Side-chain substitutions in a minibinder against a Methylobacterium ParB/Sulfiredoxin domain-containing protein

The target was a ParB/Sulfiredoxin domain-containing protein from Methylobacterium, or possibly one domain of it: MSDLDCVHLPIAVLRPTEEILPSRVREVVAMVLEEDAWTQPICIEGTAHALLDGHHRLAAAIALGLARVPVYVFDYADVELLSWRAHIAPTRQEVLARARSGQLYPYKTTRHVFPPRPACTVSLGDLRMPIAPRRAFIA

The starting binder was an 83-residue minibinder: MKIEFRKKGNLIIVEDDKGKTAYIKPKKKKFKELGIDEEKLIKTIADYIKKNGLEVDVDELAKELRKKLKIDDKDNFEIVVIS

Folding the sequences together gives this model.
Amino acid sequence: MSDLDCVHLPIAVLRPTEEILPSRVREVVAMVLEEDAWTQPICIEGTAHALLDGHHRLAAAIALGLARVPVYVFDYADVELLSWRAHIAPTRQEVLARARSGQLYPYKTTRHVFPPRPACTVSLGDLRMPIAPRRAFIA
Amino acid sequence: MKIEFRKKGNLIIVEDDKGKTAYIKPKKKKFKELGIDEEKLIKTIADYIKKNGLEVDVDELAKELRKKLKIDDKDNFEIVVIS
């Protein structure tokens, strides 16, 4: 797929895989509030909705009370998986298992490299609107 | 209790030594373009926190700010608090 559009997903369907640093979450909140917009979508893979990048953005969205966030969805086969830690060799299978179980990696463990994406910027006001029941996604 | 103030563009950020953080955001433009004296805004927030401690009630802080700064328009700014 050479052209991946960003989509808006409810926060509740997204599955973290790594622990966060609270001070970094506060910095992300500041950036979102100053820009009054979401300029860097969260990156997930499409089977388990496992977060591959954007854990601090997810935590910031929760802290801001957002109903949904902009997301890029990848086929995991198209994403390179590396490690920030010499003694940990993550696998896609293990990342997915942790997304499903909630057993998170320590902060800054997996390093994912993504194919290029078109820019996606969404106003903060649009992300604060409630999700209408008749238009909710059924995944 | 130590309170640090900083700015990020038009955003005023207030943080205590436990990481509890308040963000004060002008809704449309800069505080000055809305007629809000930033120095007085910061002083009012500092005085409020000094009296009331770490448990910031966003609605009460907003009310105090509007009173001290003589702001009639309820949509001039937004306050977000994160612990």

The site was mostly helical and centred on target residues R26 to E34, where V29, A30 and L33 formed a nonpolar patch among charged neighbours. The binder's strands covered this patch with L11, Y23, K25, V80 and I82. Around it, binder R6, E15, K25 and E78 formed salt bridges with target E27, R26, D36 and R128, respectively. Every structure and binding outcome described here was computed, and none was measured. Each design was compared with its parent sequence, the best design up to that point.

1. The first design carried R6E/Y23L. Binder R6 had paired with target E27, while Y23 had covered target V29, A30 and L33 and hydrogen-bonded to the R26 backbone. The predicted binding verdict was unfavorable, and the parent sequence was kept. No reliable pose emerged. Charge repulsion at position 6 and loss of the ring at 23 were both plausible causes.

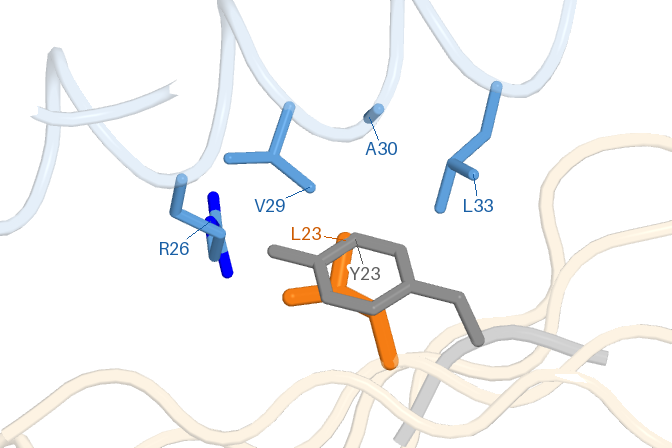
Binder Y23L near target R26, V29, A30 and L33, with the old side chain in gray, the new one in orange and target residues in blue. These views use one predicted model apiece and draw its polar contacts as dashes; a bond that most other predictions lack is treated as absent in the text.

2. R6V/Y23D/I82V/S83D altered the same two binder residues along with I82, which had rested on target V29 and A63, and S83, which had grazed target R26. The computed verdict was a large loss. The binder could not be placed with confidence. An aspartate facing the nonpolar patch was probably costly, although its effect was not isolated.

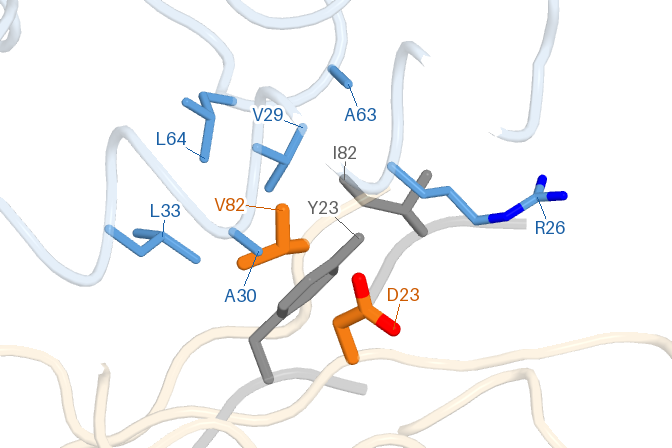
Binder Y23D/I82V, overlaid on the parent pose, with target R26, V29, A30, L33, A63 and L64.

3. L11Q replaced a second-strand leucine that had lain against target A30 and L33. Introducing it into the binder greatly decreased the predicted affinity, and no dependable complex was obtained. Glutamine is close to leucine in size, so the likely fault was polarity: its amide would find no hydrogen-bonding partner in those two side chains.

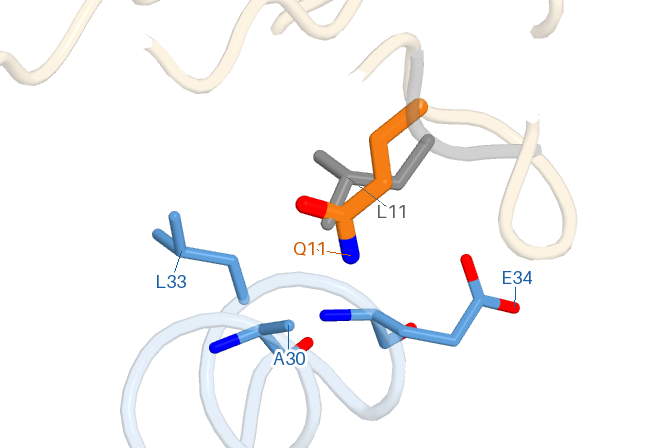
Binder L11Q, overlaid on the parent pose, with target A30, L33 and E34.

4. K8R/Y23F/K25R/I82M changed four binder strand residues. K8 had touched target A30 and M31, Y23 the patch and target R26, K25 target L33 and D36, and I82 target V29 and A63. When these substitutions were applied, binding was predicted to strengthen, and the design became the parent sequence. Binder R8 now bridged target E27 and E34, and R25 kept the bridge to target D36. F23 gave up the hydrogen bond but lay across target R26 and the patch, M82 additionally reached target V25 and R26, and binder T21 also met R26. Broader charge pairing and packing may both have helped, but no single substitution could be credited.

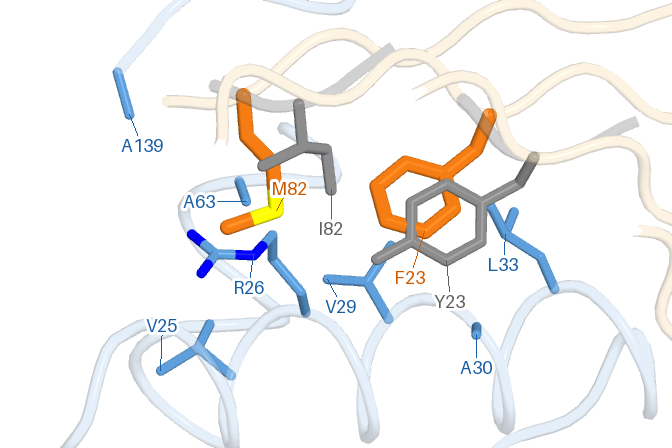
Binder Y23F/I82M with target V25, R26, V29, A30, L33 and A63.

5. R25Y replaced the third-strand arginine that had leaned on target L33 and paired with target D36. With it in place, the modelled binder fell far short of the parent sequence. Y25 retained the L33 contact and hydrogen-bonded to target R128, but the binder shifted and its R8 lost target E27. The new hydrogen bond apparently could not replace the salt bridge to D36.

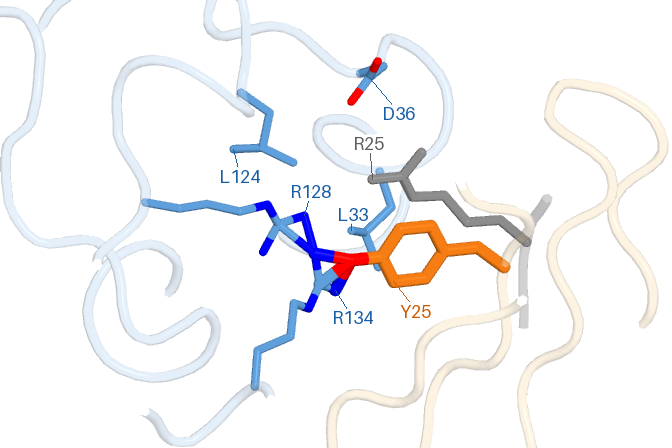
Binder R25Y with target L33, D36, L124, R128 and R134.

6. L11E/V58L changed the leucine over target A30 and L33 and a second-helix valine with no lasting target contact. The predicted verdict on binding was strongly unfavorable, and the pose was unresolved. Given the result for L11Q, the cost of burying a polar, now charged, group at position 11 was the likelier explanation.

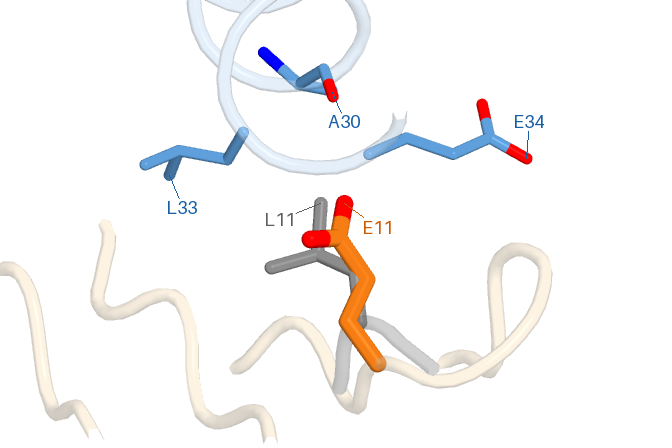
Binder L11E, overlaid on the parent pose, with target A30, L33 and E34.

7. T21E replaced a third-strand threonine that had rested against target R26. The calculation returned a loss. Binder E21 kept that contact and added a salt bridge to R26, while binder M82 lost target V25. An exposed ion pair often gains little over hydration, and this one may not have repaid the disturbed packing nearby.

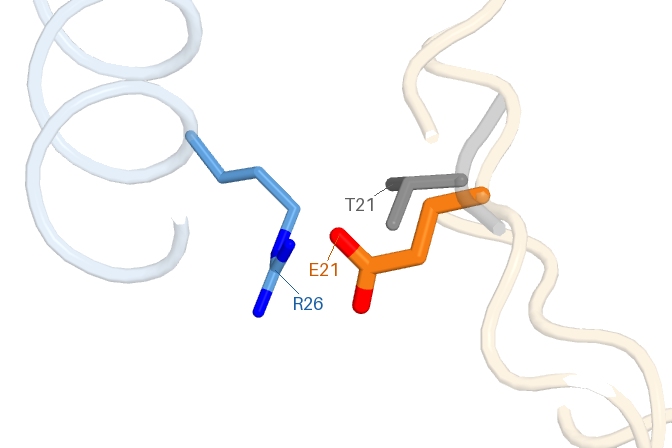
Binder T21E with target R26.

8. In G19R/V58L/E78D/M82Y, binder G19 had only brushed target R26, V58 had made no steady contact, E78 had paired with target R128, and M82 had covered target V25, R26, V29 and A63. Introducing the set left predicted affinity about unchanged, and it was not carried forward. Target R26 gained a backbone hydrogen bond with binder R19 and a hydrogen bond with binder T21. D78 kept the salt bridge, and Y82 exchanged target V29 for P22. The substitutions were either individually tolerated or offset one another.

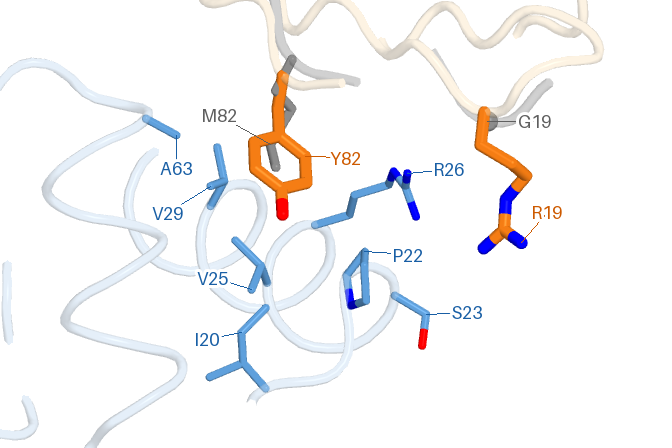
Binder G19R/M82Y with target P22, V25, R26, V29 and A63.

9. F23Y/R25A altered the ring lying on target R26, V29, A30 and L33 and the arginine paired with target D36. When both were applied, binding was expected to weaken. A25 touched target L33 but formed no salt bridge, binder Y23 and T21 no longer packed against target R26, and binder M82 lost target V25. Either the missing charge or the looser packing could have been responsible.

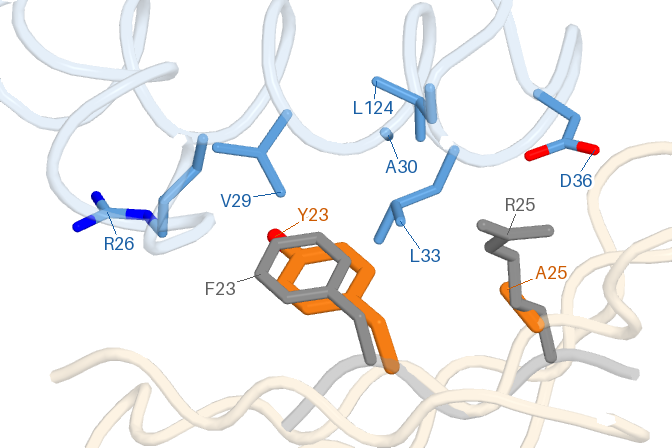
Binder F23Y/R25A with target R26, V29, A30, L33 and D36.

10. F23E replaced only the ring that had spanned target R26 and the nonpolar patch. With glutamate there, the binder was predicted to underperform the parent sequence by a wide margin. No trustworthy placement was found. The substitution probably both removed a broad packing surface and forced a charge against nonpolar side chains.

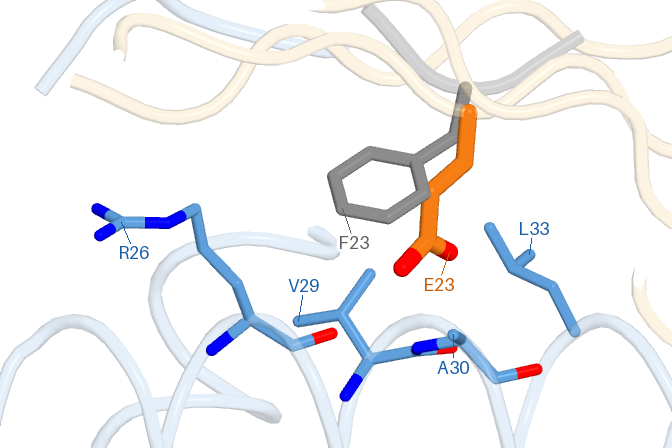
Binder F23E, overlaid on the parent pose, with target R26, V29, A30 and L33.

11. R25S shortened the binder side chain that had reached target L33 and D36. For this substitution the computed verdict was unfavorable. S25 made no persistent target contact. Together with the tyrosine and alanine variants, this suggested that the position needed both length to lie along L33 and a positive tip to meet D36.

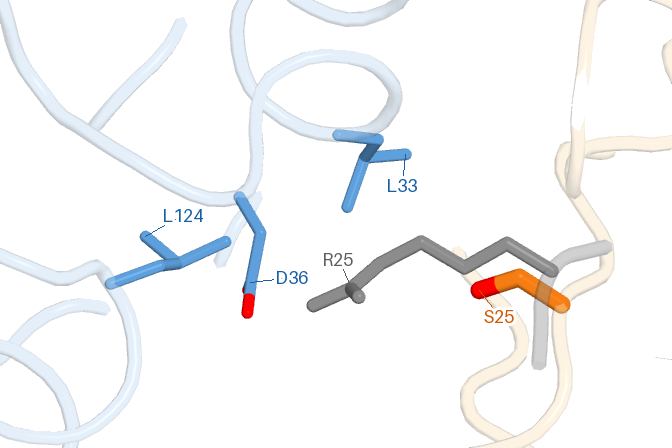
Binder R25S with target L33, D36 and L124.

12. V56I/D73E changed two binder loop residues, neither in steady contact with the target. The predicted verdict was a gain, and the design became the parent sequence. The new residues made no steady contact either, and binder R8 ceased to pack against target A30. The contacts did not explain the improvement.

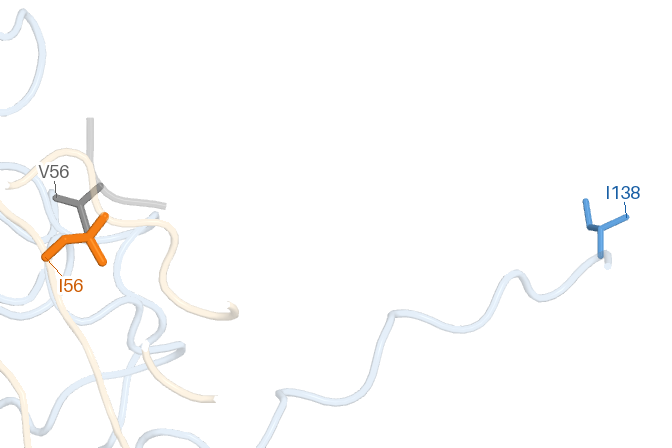
Binder V56I with target I138.

13. L11T/F23P replaced two binder residues that had shared target A30 and L33, with F23 also covering target R26 and V29. Introducing the pair sharply decreased the modelled affinity and left no credible pose. Threonine is shorter and more polar than leucine, and proline lacks the backbone NH used in strand pairing, so both the packing and the sheet may have suffered.

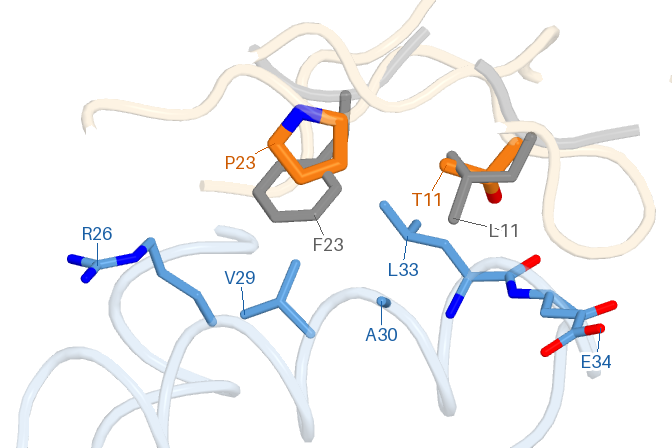
Binder L11T/F23P, overlaid on the parent pose, with target R26, V29, A30, L33 and E34.

14. E78Q/V80W lay in the fourth strand, where E78 had paired with target R128 and V80 had lightly touched target L33, A63 and L64. When it was applied, association was predicted to weaken. W80 packed against target L33, L64 and R135, whereas Q78 merely grazed target F137. In a shifted pose, binder R8 regained target A30 and binder E15 bridged target R26, but binder S83 lost a backbone hydrogen bond to R26. The added contacts apparently did not offset the lost R128 bridge or the displacement.

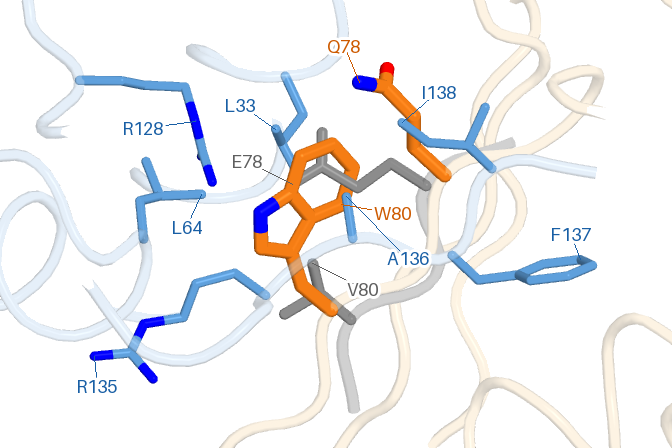
Binder E78Q/V80W with target L33, L64, R128, R135 and F137.

15. E38I replaced a glutamate in the binder's first helix that had made no sustained target contact. With it in place, the binder was predicted to outbind the parent sequence, and the substitution was carried forward. I38 also stayed clear of the target. An effect on the binder's own fold was conceivable, but the contacts offered no explanation.

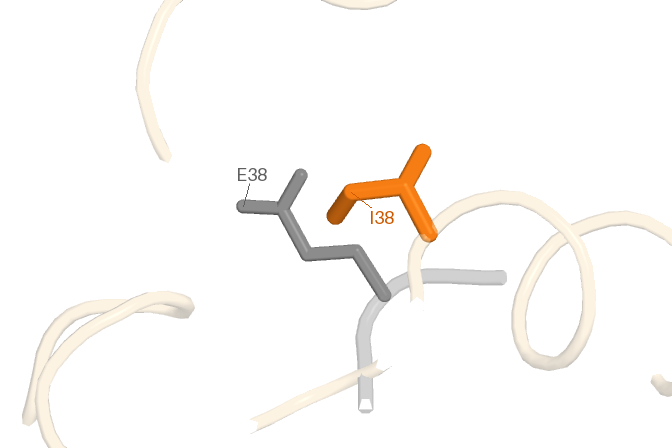
Binder E38I, with no target residue near enough to be drawn.

16. N76G removed a binder loop side chain that had not engaged the target. The predicted binding verdict was neutral, and the parent sequence stood. G76 likewise made no steady contact, and the loop seemed to tolerate the added flexibility.

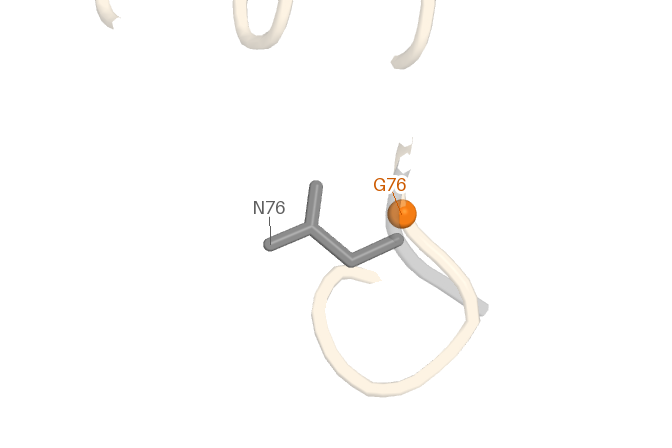
Binder N76G, with no target residue close enough to show.

17. D72S removed a charge from another binder loop position outside the interface. The computed result was about level with the parent sequence, which was retained. The pose shifted, but S72 formed no lasting target contact, and the charge appeared dispensable.

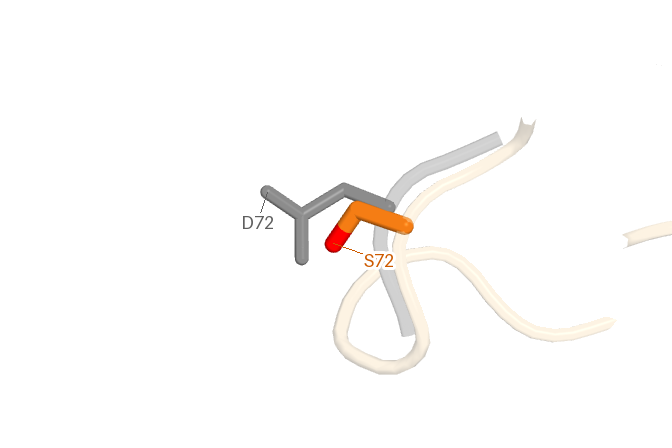
Binder D72S, with no target residue within drawing range.

18. In E15R/F23Y/E78Q/M82S, binder E15 had brushed target R26, F23 had covered R26 and the patch, E78 had bridged target R128, and M82 had lain on target V25, R26, V29 and A63. Introducing these substitutions greatly decreased the expected affinity, and the complex could not be modelled reliably. Repulsion from R26, a lost salt bridge and reduced nonpolar packing were all possible contributors that could not be separated.

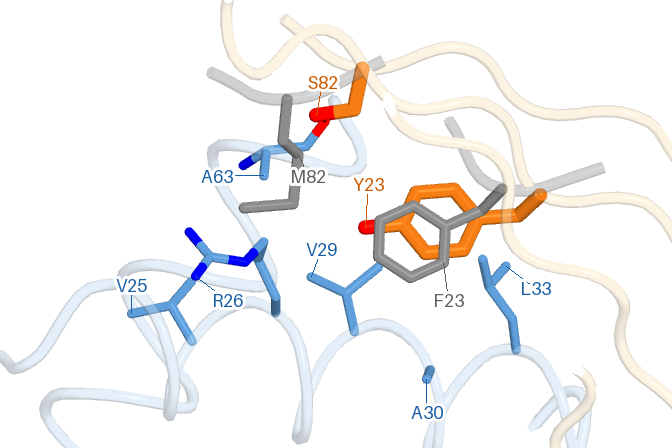
Binder F23Y/M82S with target V25, R26, V29, A30, L33 and A63.

19. E15L replaced the second-strand glutamate that had been in marginal contact with target R26. When it was applied, binding was predicted to persist about unchanged, and the parent sequence was kept. L15 had no stable target contact, suggesting that the glutamate contributed little in this background.

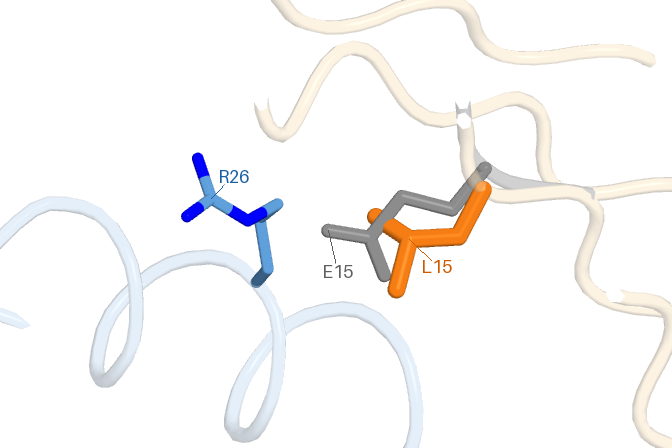
Binder E15L with target R26.

The best design overall was design 15, which carried K8R/Y23F/K25R/E38I/V56I/D73E/I82M. It was predicted to bind far better than the starting binder, and its interface was modelled with confidence.

Its sequence was: MKIEFRKRGNLIIVEDDKGKTAFIRPKKKKFKELGIDIEKLIKTIADYIKKNGLEIDVDELAKELRKKLKIDEKDNFEIVVMS

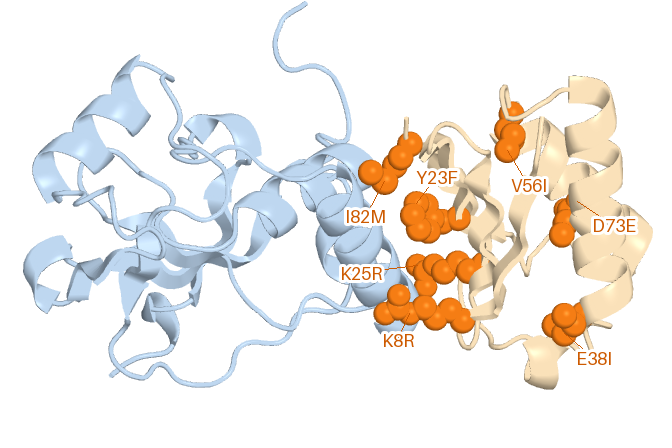
The final complex, with the target in pale blue, the binder in pale orange and side chains that differ from the start as orange spheres.

Against this target, the predictions favored a strand surface with a nonpolar centre. Leucine at binder position 11 covered target A30 and L33, phenylalanine at 23 spanned target R26, V29, A30 and L33, and methionine at 82 extended the packing to target V25 and A63. Tyrosine at 82 was tolerated in one combination. At the rim, the favored binder had arginine at 8 for target E27 and E34, arginine at 25 for target D36, and an acidic residue at 78 for target R128, while threonine at 21 was preferred to glutamate beside target R26. Positions 8, 78 and 82 were never varied alone, so their preferences were less certain, and the gains from E38I and V56I/D73E remained unexplained.

The predictions disfavored polar or charged side chains at binder position 11, acids or proline at 23, and loss of the long basic side chain at 25. They also cautioned against adding a salt bridge, a hydrogen bond or a bulky ring at the expense of existing packing or charge pairs.